The target is a MarR family transcriptional regulator from Eubacteriales.

Target sequence: MFNNKIFRNTQSYLEKVLKAYDLSSGTYPYLFILEKNEGISQIQISKEIGNDKAMSARTINKLIEGDFVYRKQDEKDCRAYKLYLTPKAKEIIPEIHEEIQFVINLITEDLSEEEKSATMESLKKIFERTQSLRKMEEL

Starting minibinder sequence: GLTRRERRRVRREFRERAGPEGYAMMRFRARRFEDILQSEDADSPDAQSEAIFLYLLNRALAAAYGFDFESPEEAVEFFQAMAE

All structures and outcomes here are computed predictions, not experimental measurements.

With E21D, S49T and E84S together, interaction with the target was predicted to be disfavoured. The shorter D21 kept target G26 but no longer reached M55. T49 lost serine's packing against target T108 and hydrogen bond to K116, and S84 let go of target R134. Any of these losses could have mattered, and the starting design remained the current lead.

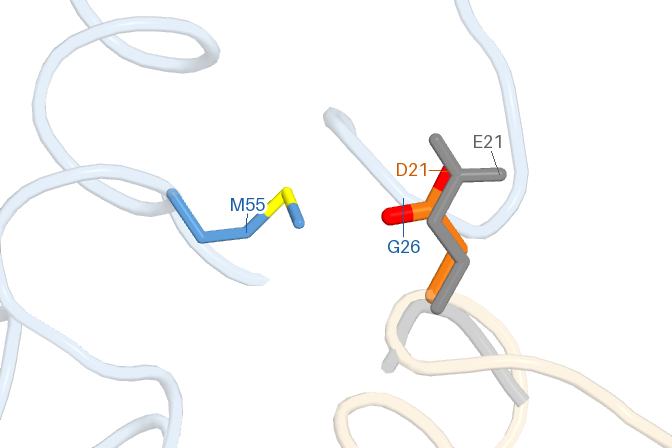
E21D beside target G26 and M55, with the old side chain gray, the new one orange and target residues blue. Dashes in these pictures mark polar contacts in a single prediction; some don't hold up in repeat predictions, and the text doesn't count them.

The combination of R27Y, A47S and S49K was predicted to weaken binding. In helix 2, Y27 exchanged a hydrogen bond to the target's E48 backbone for packing against I49 and G50, while binder R31 lost its salt bridge to target E48. In helix 3, S47 stayed peripheral, and K49 hydrogen-bonded to target N105 instead of K116.

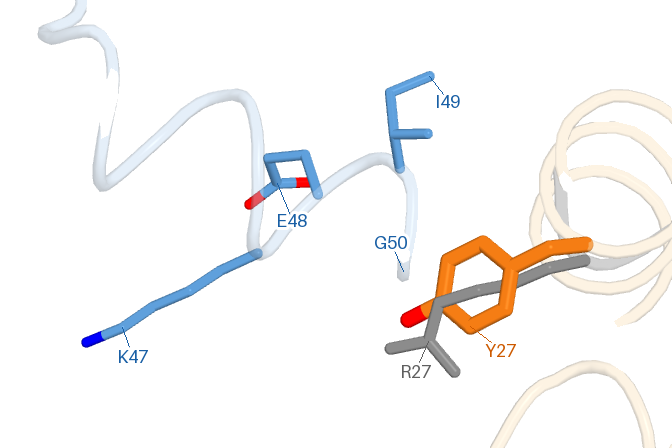
R27Y with target K47, E48, I49 and G50.

Variant A42Q came out level in predicted affinity and was not kept. The loop glutamine hydrogen-bonded to target K124, but binder D43 lost its salt bridge to that same lysine, so the changes may have cancelled.

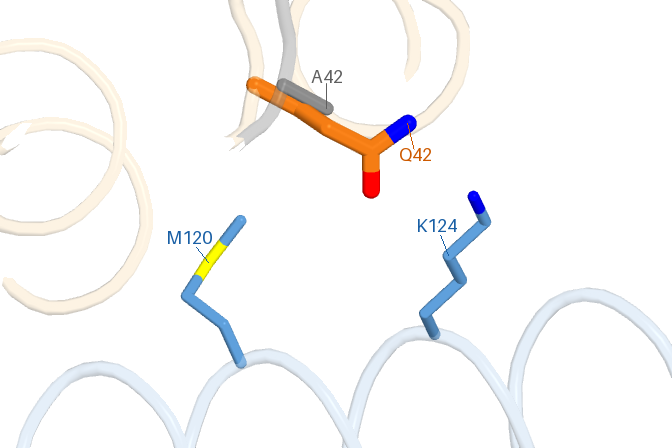
A42Q with target M120 and K124.

Q80V was a predicted gain for binding and became the current lead. In helix 4, glutamine had hydrogen-bonded to target T130 and the F127 backbone. Valine gave up both bonds, still packed against both residues and also reached target R134. This patch probably suits a compact nonpolar group, since burying an amide carries a desolvation cost that its hydrogen bonds may not repay.

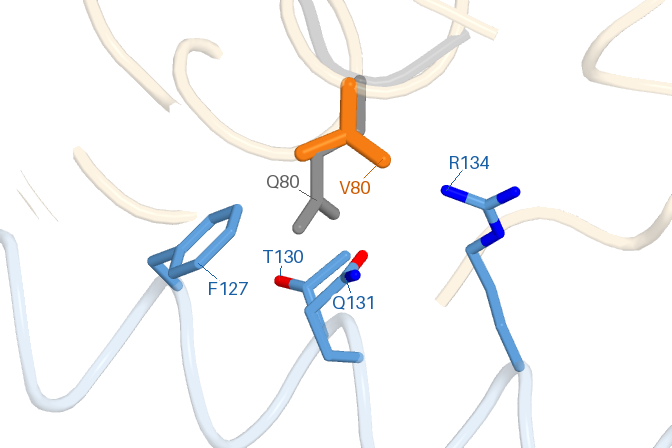
Q80V with target F127, T130, Q131 and R134.

When E34W, A42P and E84D were made, predicted recognition of the target deteriorated sharply. W34 spread from target F127 to Q131 and R134, P42 only grazed target M120, and D84 kept the salt bridge to target R134 without the packing. Tryptophan's bulk or proline's constraint on the loop could have been responsible, but neither was tested alone.

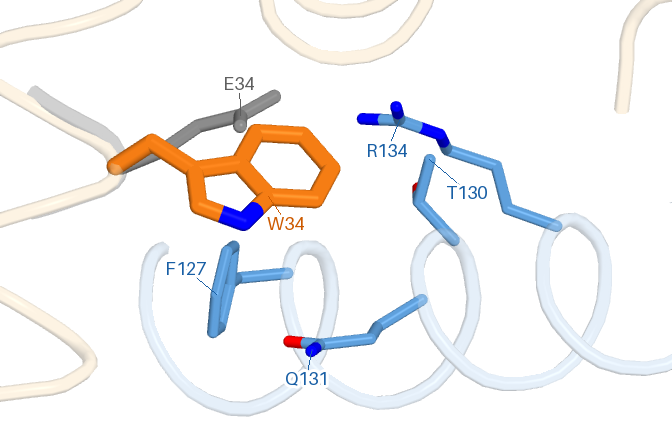
E34W with target F127, T130, Q131 and R134.

Under the E21L, Q38S and A51G variant, the modelled interaction was strongly disfavoured. L21 moved from target G26 to M55, while the smaller S38 and G51 largely withdrew from target F127 and M120, respectively. Glycine may also have destabilized helix 3.

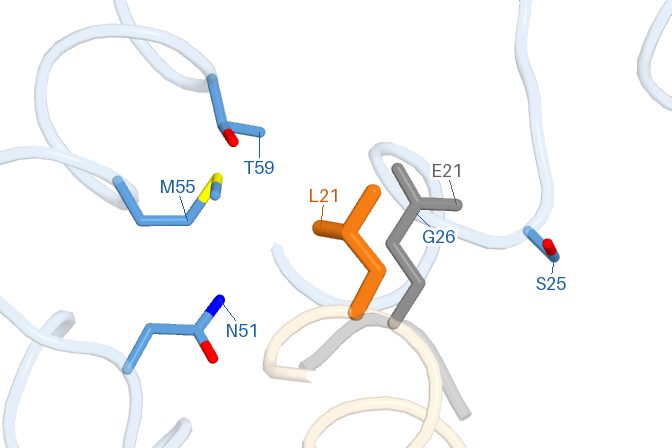
E21L with target S25, G26, N51 and M55.

T3S was predicted to leave binding unchanged. Both threonine and serine only brushed target E137 from the binder's N-terminal loop, and the current lead stood.

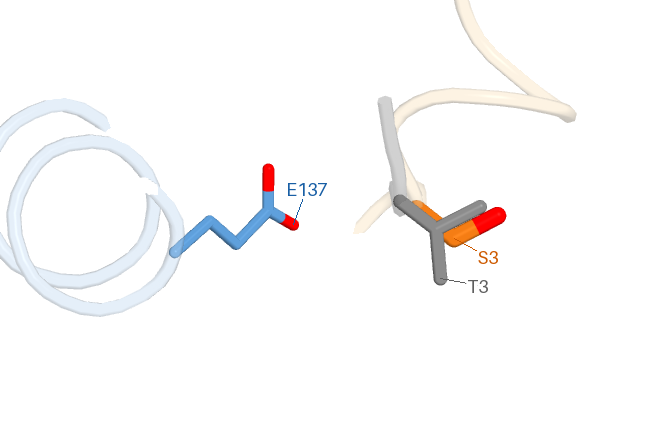
T3S with target E137.

Variant M25I, E34V and S49R gave a large loss in predicted affinity. I25 added target G26 to its S25 contact, and V34 stayed against target F127. R49 hydrogen-bonded to target N105 but put a positive charge near target K116, serine's former partner. That repulsion may have contributed, as may the loss of binder R27's hydrogen bonds to the target backbone at K47 and E48.

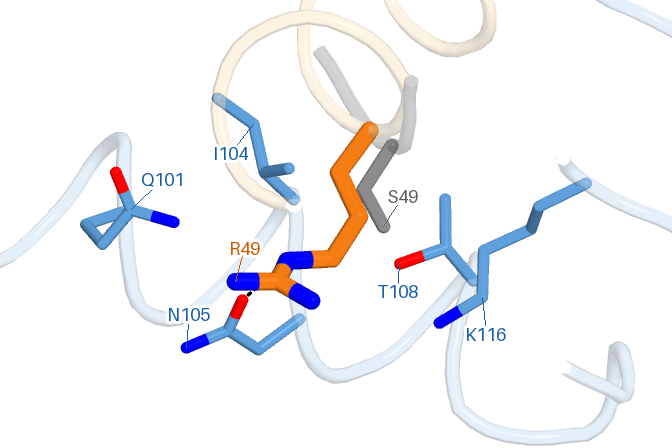
S49R with target I104, N105, T108 and K116.

Together, S49K, A60D and P72E were a computed gain for binding, and they joined Q80V in the current lead. K49 again traded target K116 for a hydrogen bond to N105 while keeping T108, and D60 lay against target F7 as alanine had. At the start of helix 4, where proline had hardly met target I126, E72 hydrogen-bonded to target S122. Elsewhere, binder F53 and L57 reached target I100 and L14, respectively, and binder R4 formed a salt bridge with target E137. No single substitution can take the credit, and S49K had already appeared in a variant that fared worse.

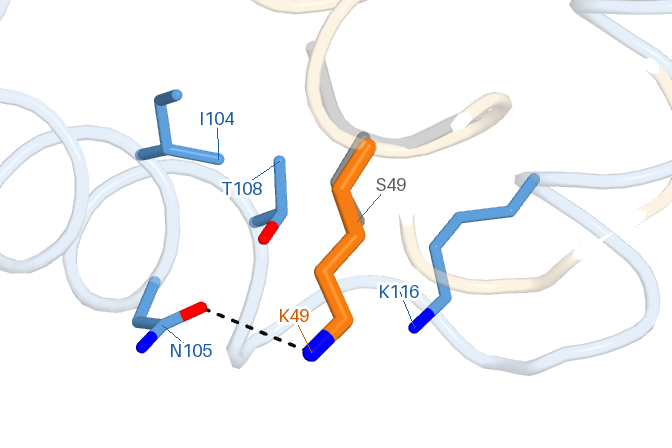
S49K with target I104, N105, T108 and K116.

Once E34V, I36V and A64E were introduced, recognition was expected to deteriorate. V34 still rested on target F127, V36 remained marginal to target M120, and E64 just reached target Q11. Binder R29 lost its hydrogen bond to that glutamine, and binder R27 lost its bond to the target's E48 backbone, so some of the cost may have been indirect.

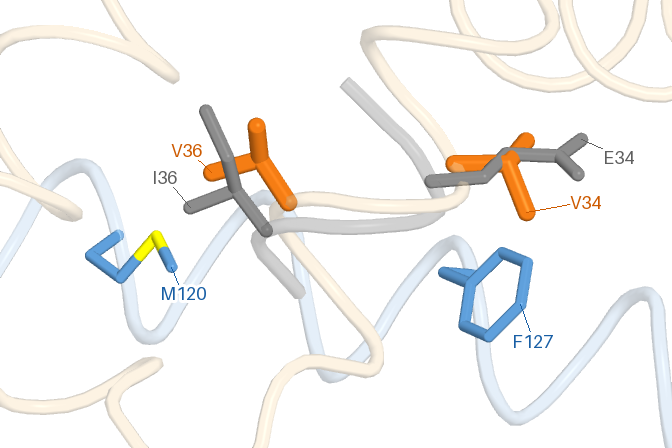
E34V and I36V with target M120 and F127.

With N58L, the interaction was predicted to be disfavoured. Neither side chain at this helix 3 position made a lasting target contact, so direct contacts do not explain it. A shift within the binder is possible, since its R4 and F53 lost target E137 and I100, respectively.

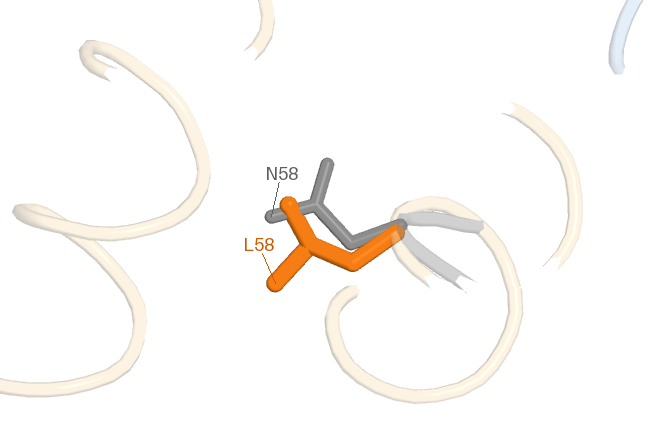
N58L, with no target residue near enough to draw.

Q38A was predicted to leave binding about the same and was not kept. Shortening this helix 2 side chain removed most of its contact with target F127, suggesting that the glutamine's packing contributed little.

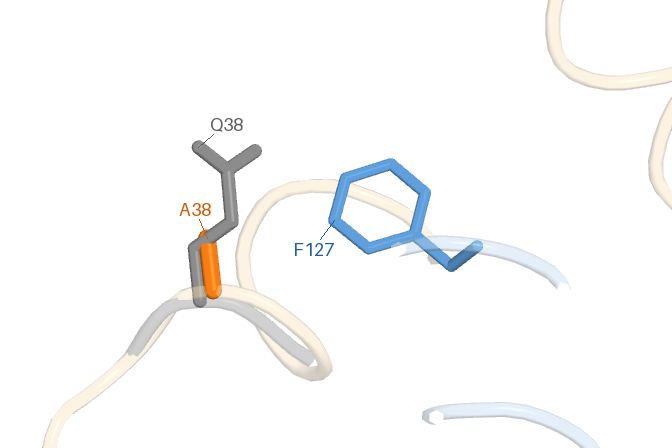
Q38A with target F127.

Variant L61M matched the current lead in predicted affinity without replacing it. Leucine and methionine both only skimmed target Q11 from helix 3, which fits a tolerant edge position.

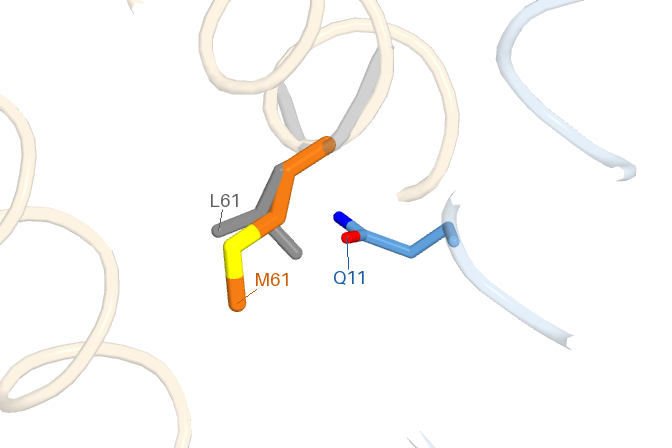
L61M with target Q11.

E34V alone was a predicted loss for binding. Valine packed against target F127 just as glutamate had, so that contact offers no explanation, although binder R4 lost its salt bridge and binder R27 left target G50. Every variant with valine or tryptophan here fared worse. The acid may suit the surroundings, which include target R134, or support helix 2 better.

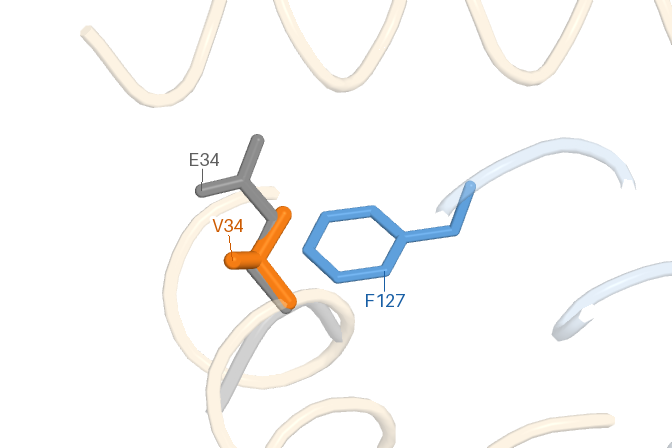
E34V with target F127.

After T3S, D43N and L61M, modelled recognition continued essentially unaltered, and none was kept. S3 and M61 stayed peripheral. N43 replaced the loop's salt bridge to target K124 with a hydrogen bond, so a neutral polar partner appeared sufficient there.

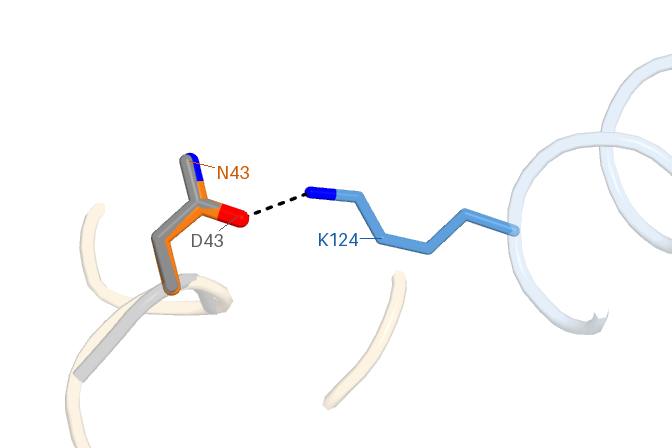
D43N with target K124.

Under the E84Y variant, the computed interaction was disfavoured. The terminal glutamate had both packed against target R134 and formed a salt bridge with it. Tyrosine scarcely reached that arginine, and binder R7 stopped packing against it too. Glutamate's combination of charge and reach probably matters, consistent with the earlier variants containing serine or aspartate.

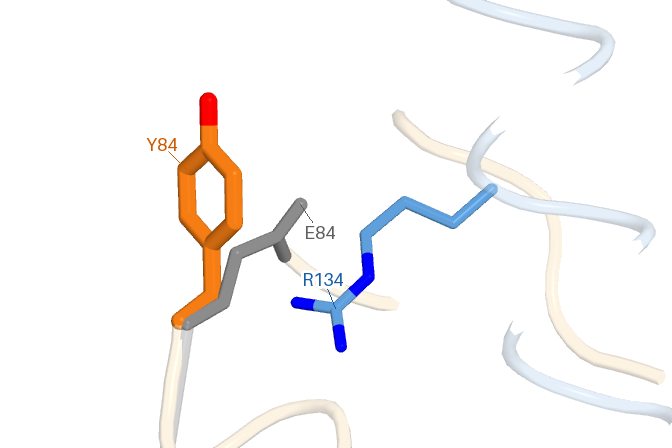
E84Y with target R134.

The set of T3S, L61M and A64E was predicted to leave binding unchanged. S3 and M61 made only glancing contact with target E137 and Q11, respectively, and E64, like alanine, had no steady partner. The current lead stayed.

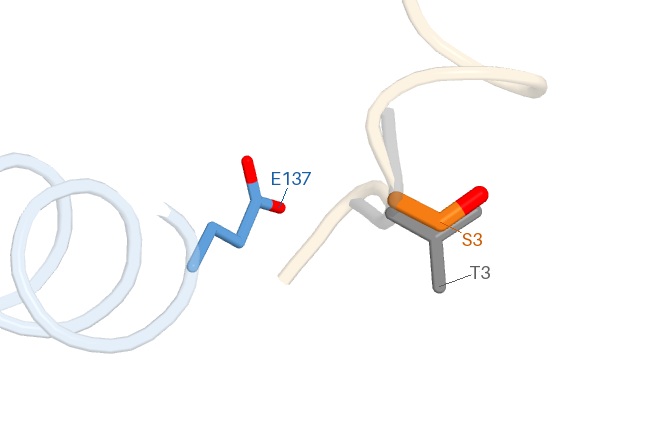
T3S beside target E137.

Variant A64E on its own gave parity in predicted affinity and was not kept. The new helix 3 glutamate only grazed target R8 and formed no salt bridge, so being near an opposite charge was apparently not enough.

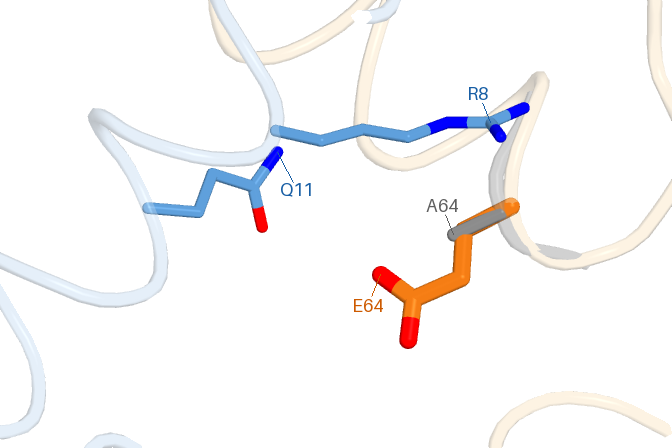
A64E with target R8 and Q11.

Combined, E50R, F53I and E73L were a large predicted loss for binding. R50 mostly lost glutamate's packing against target I104. F53 had covered target I100, V103, I104 and I107, whereas the smaller I53 gave up I100 and V103 and picked up T108. L73 lost the salt bridge to target R129 and most of the contact with I126. Poorer hydrophobic filling and the lost charge pair are both plausible causes, but their effects cannot be separated.

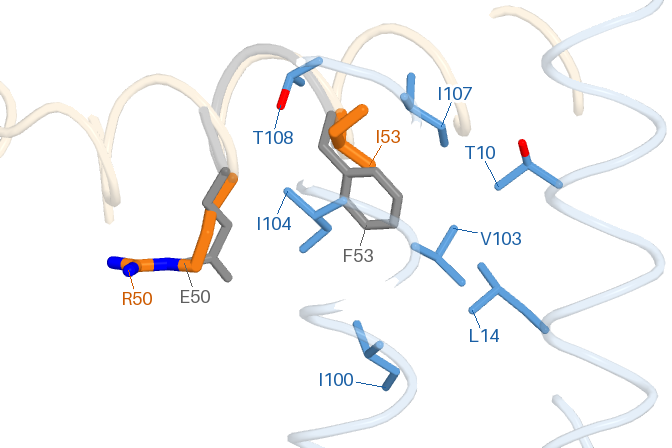
F53I and E50R with target residues including I100, V103, I104, I107 and T108.

The best design overall carried S49K, A60D, P72E and Q80V. It was predicted to bind far better than the starting design, and its interface was modelled with confidence.

Final sequence: GLTRRERRRVRREFRERAGPEGYAMMRFRARRFEDILQSEDADSPDAQKEAIFLYLLNRDLAAAYGFDFESEEEAVEFFVAMAE

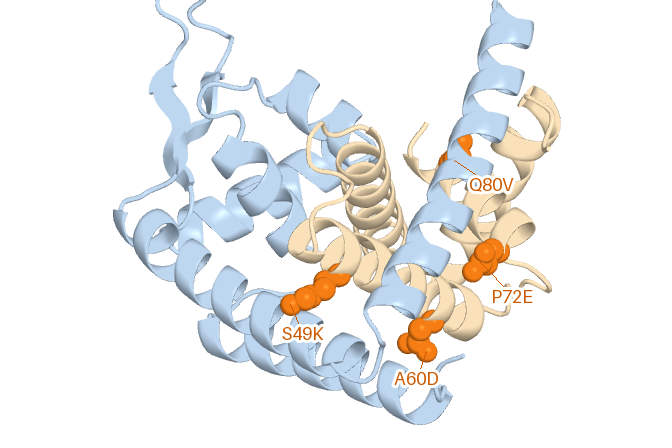
The final complex, with the target pale blue, the binder pale orange and side chains that differ from the start as orange spheres.

For this target, the predictions favored a broad nonpolar interface with polar partners around it. In helix 3, aromatic F53 covered the target's I100 to I107 patch, with aliphatic I52, L56 and L57 packing alongside and A51 against target M120. In helix 2, F28 met target Y28, P29 and F32, and L37 met target M120 and F127. Many of these positions were never varied, so their importance is inferred from contacts. The one improvement traced to a single substitution was a small hydrophobic residue at binder position 80, against target F127 and T130.

Among the binder's polar positions, the predictions favored keeping E34, N58 and E84, the last paired with target R134. K49, D60 and E72 were favored as a set. The best model also retained binder R27 against the target's K47 and E48 backbone and binder E73 against target R129. Binder positions 3, 38, 42, 43, 61 and 64 each tolerated at least one change without benefit. The predictions argued against hydrophobic replacements at binder positions 34, 58 and 84. Less certainly, because the evidence came from combined substitutions, they also argued against shrinking A51 or F53, removing the acid at 73, or placing arginine at 49 beside target K116.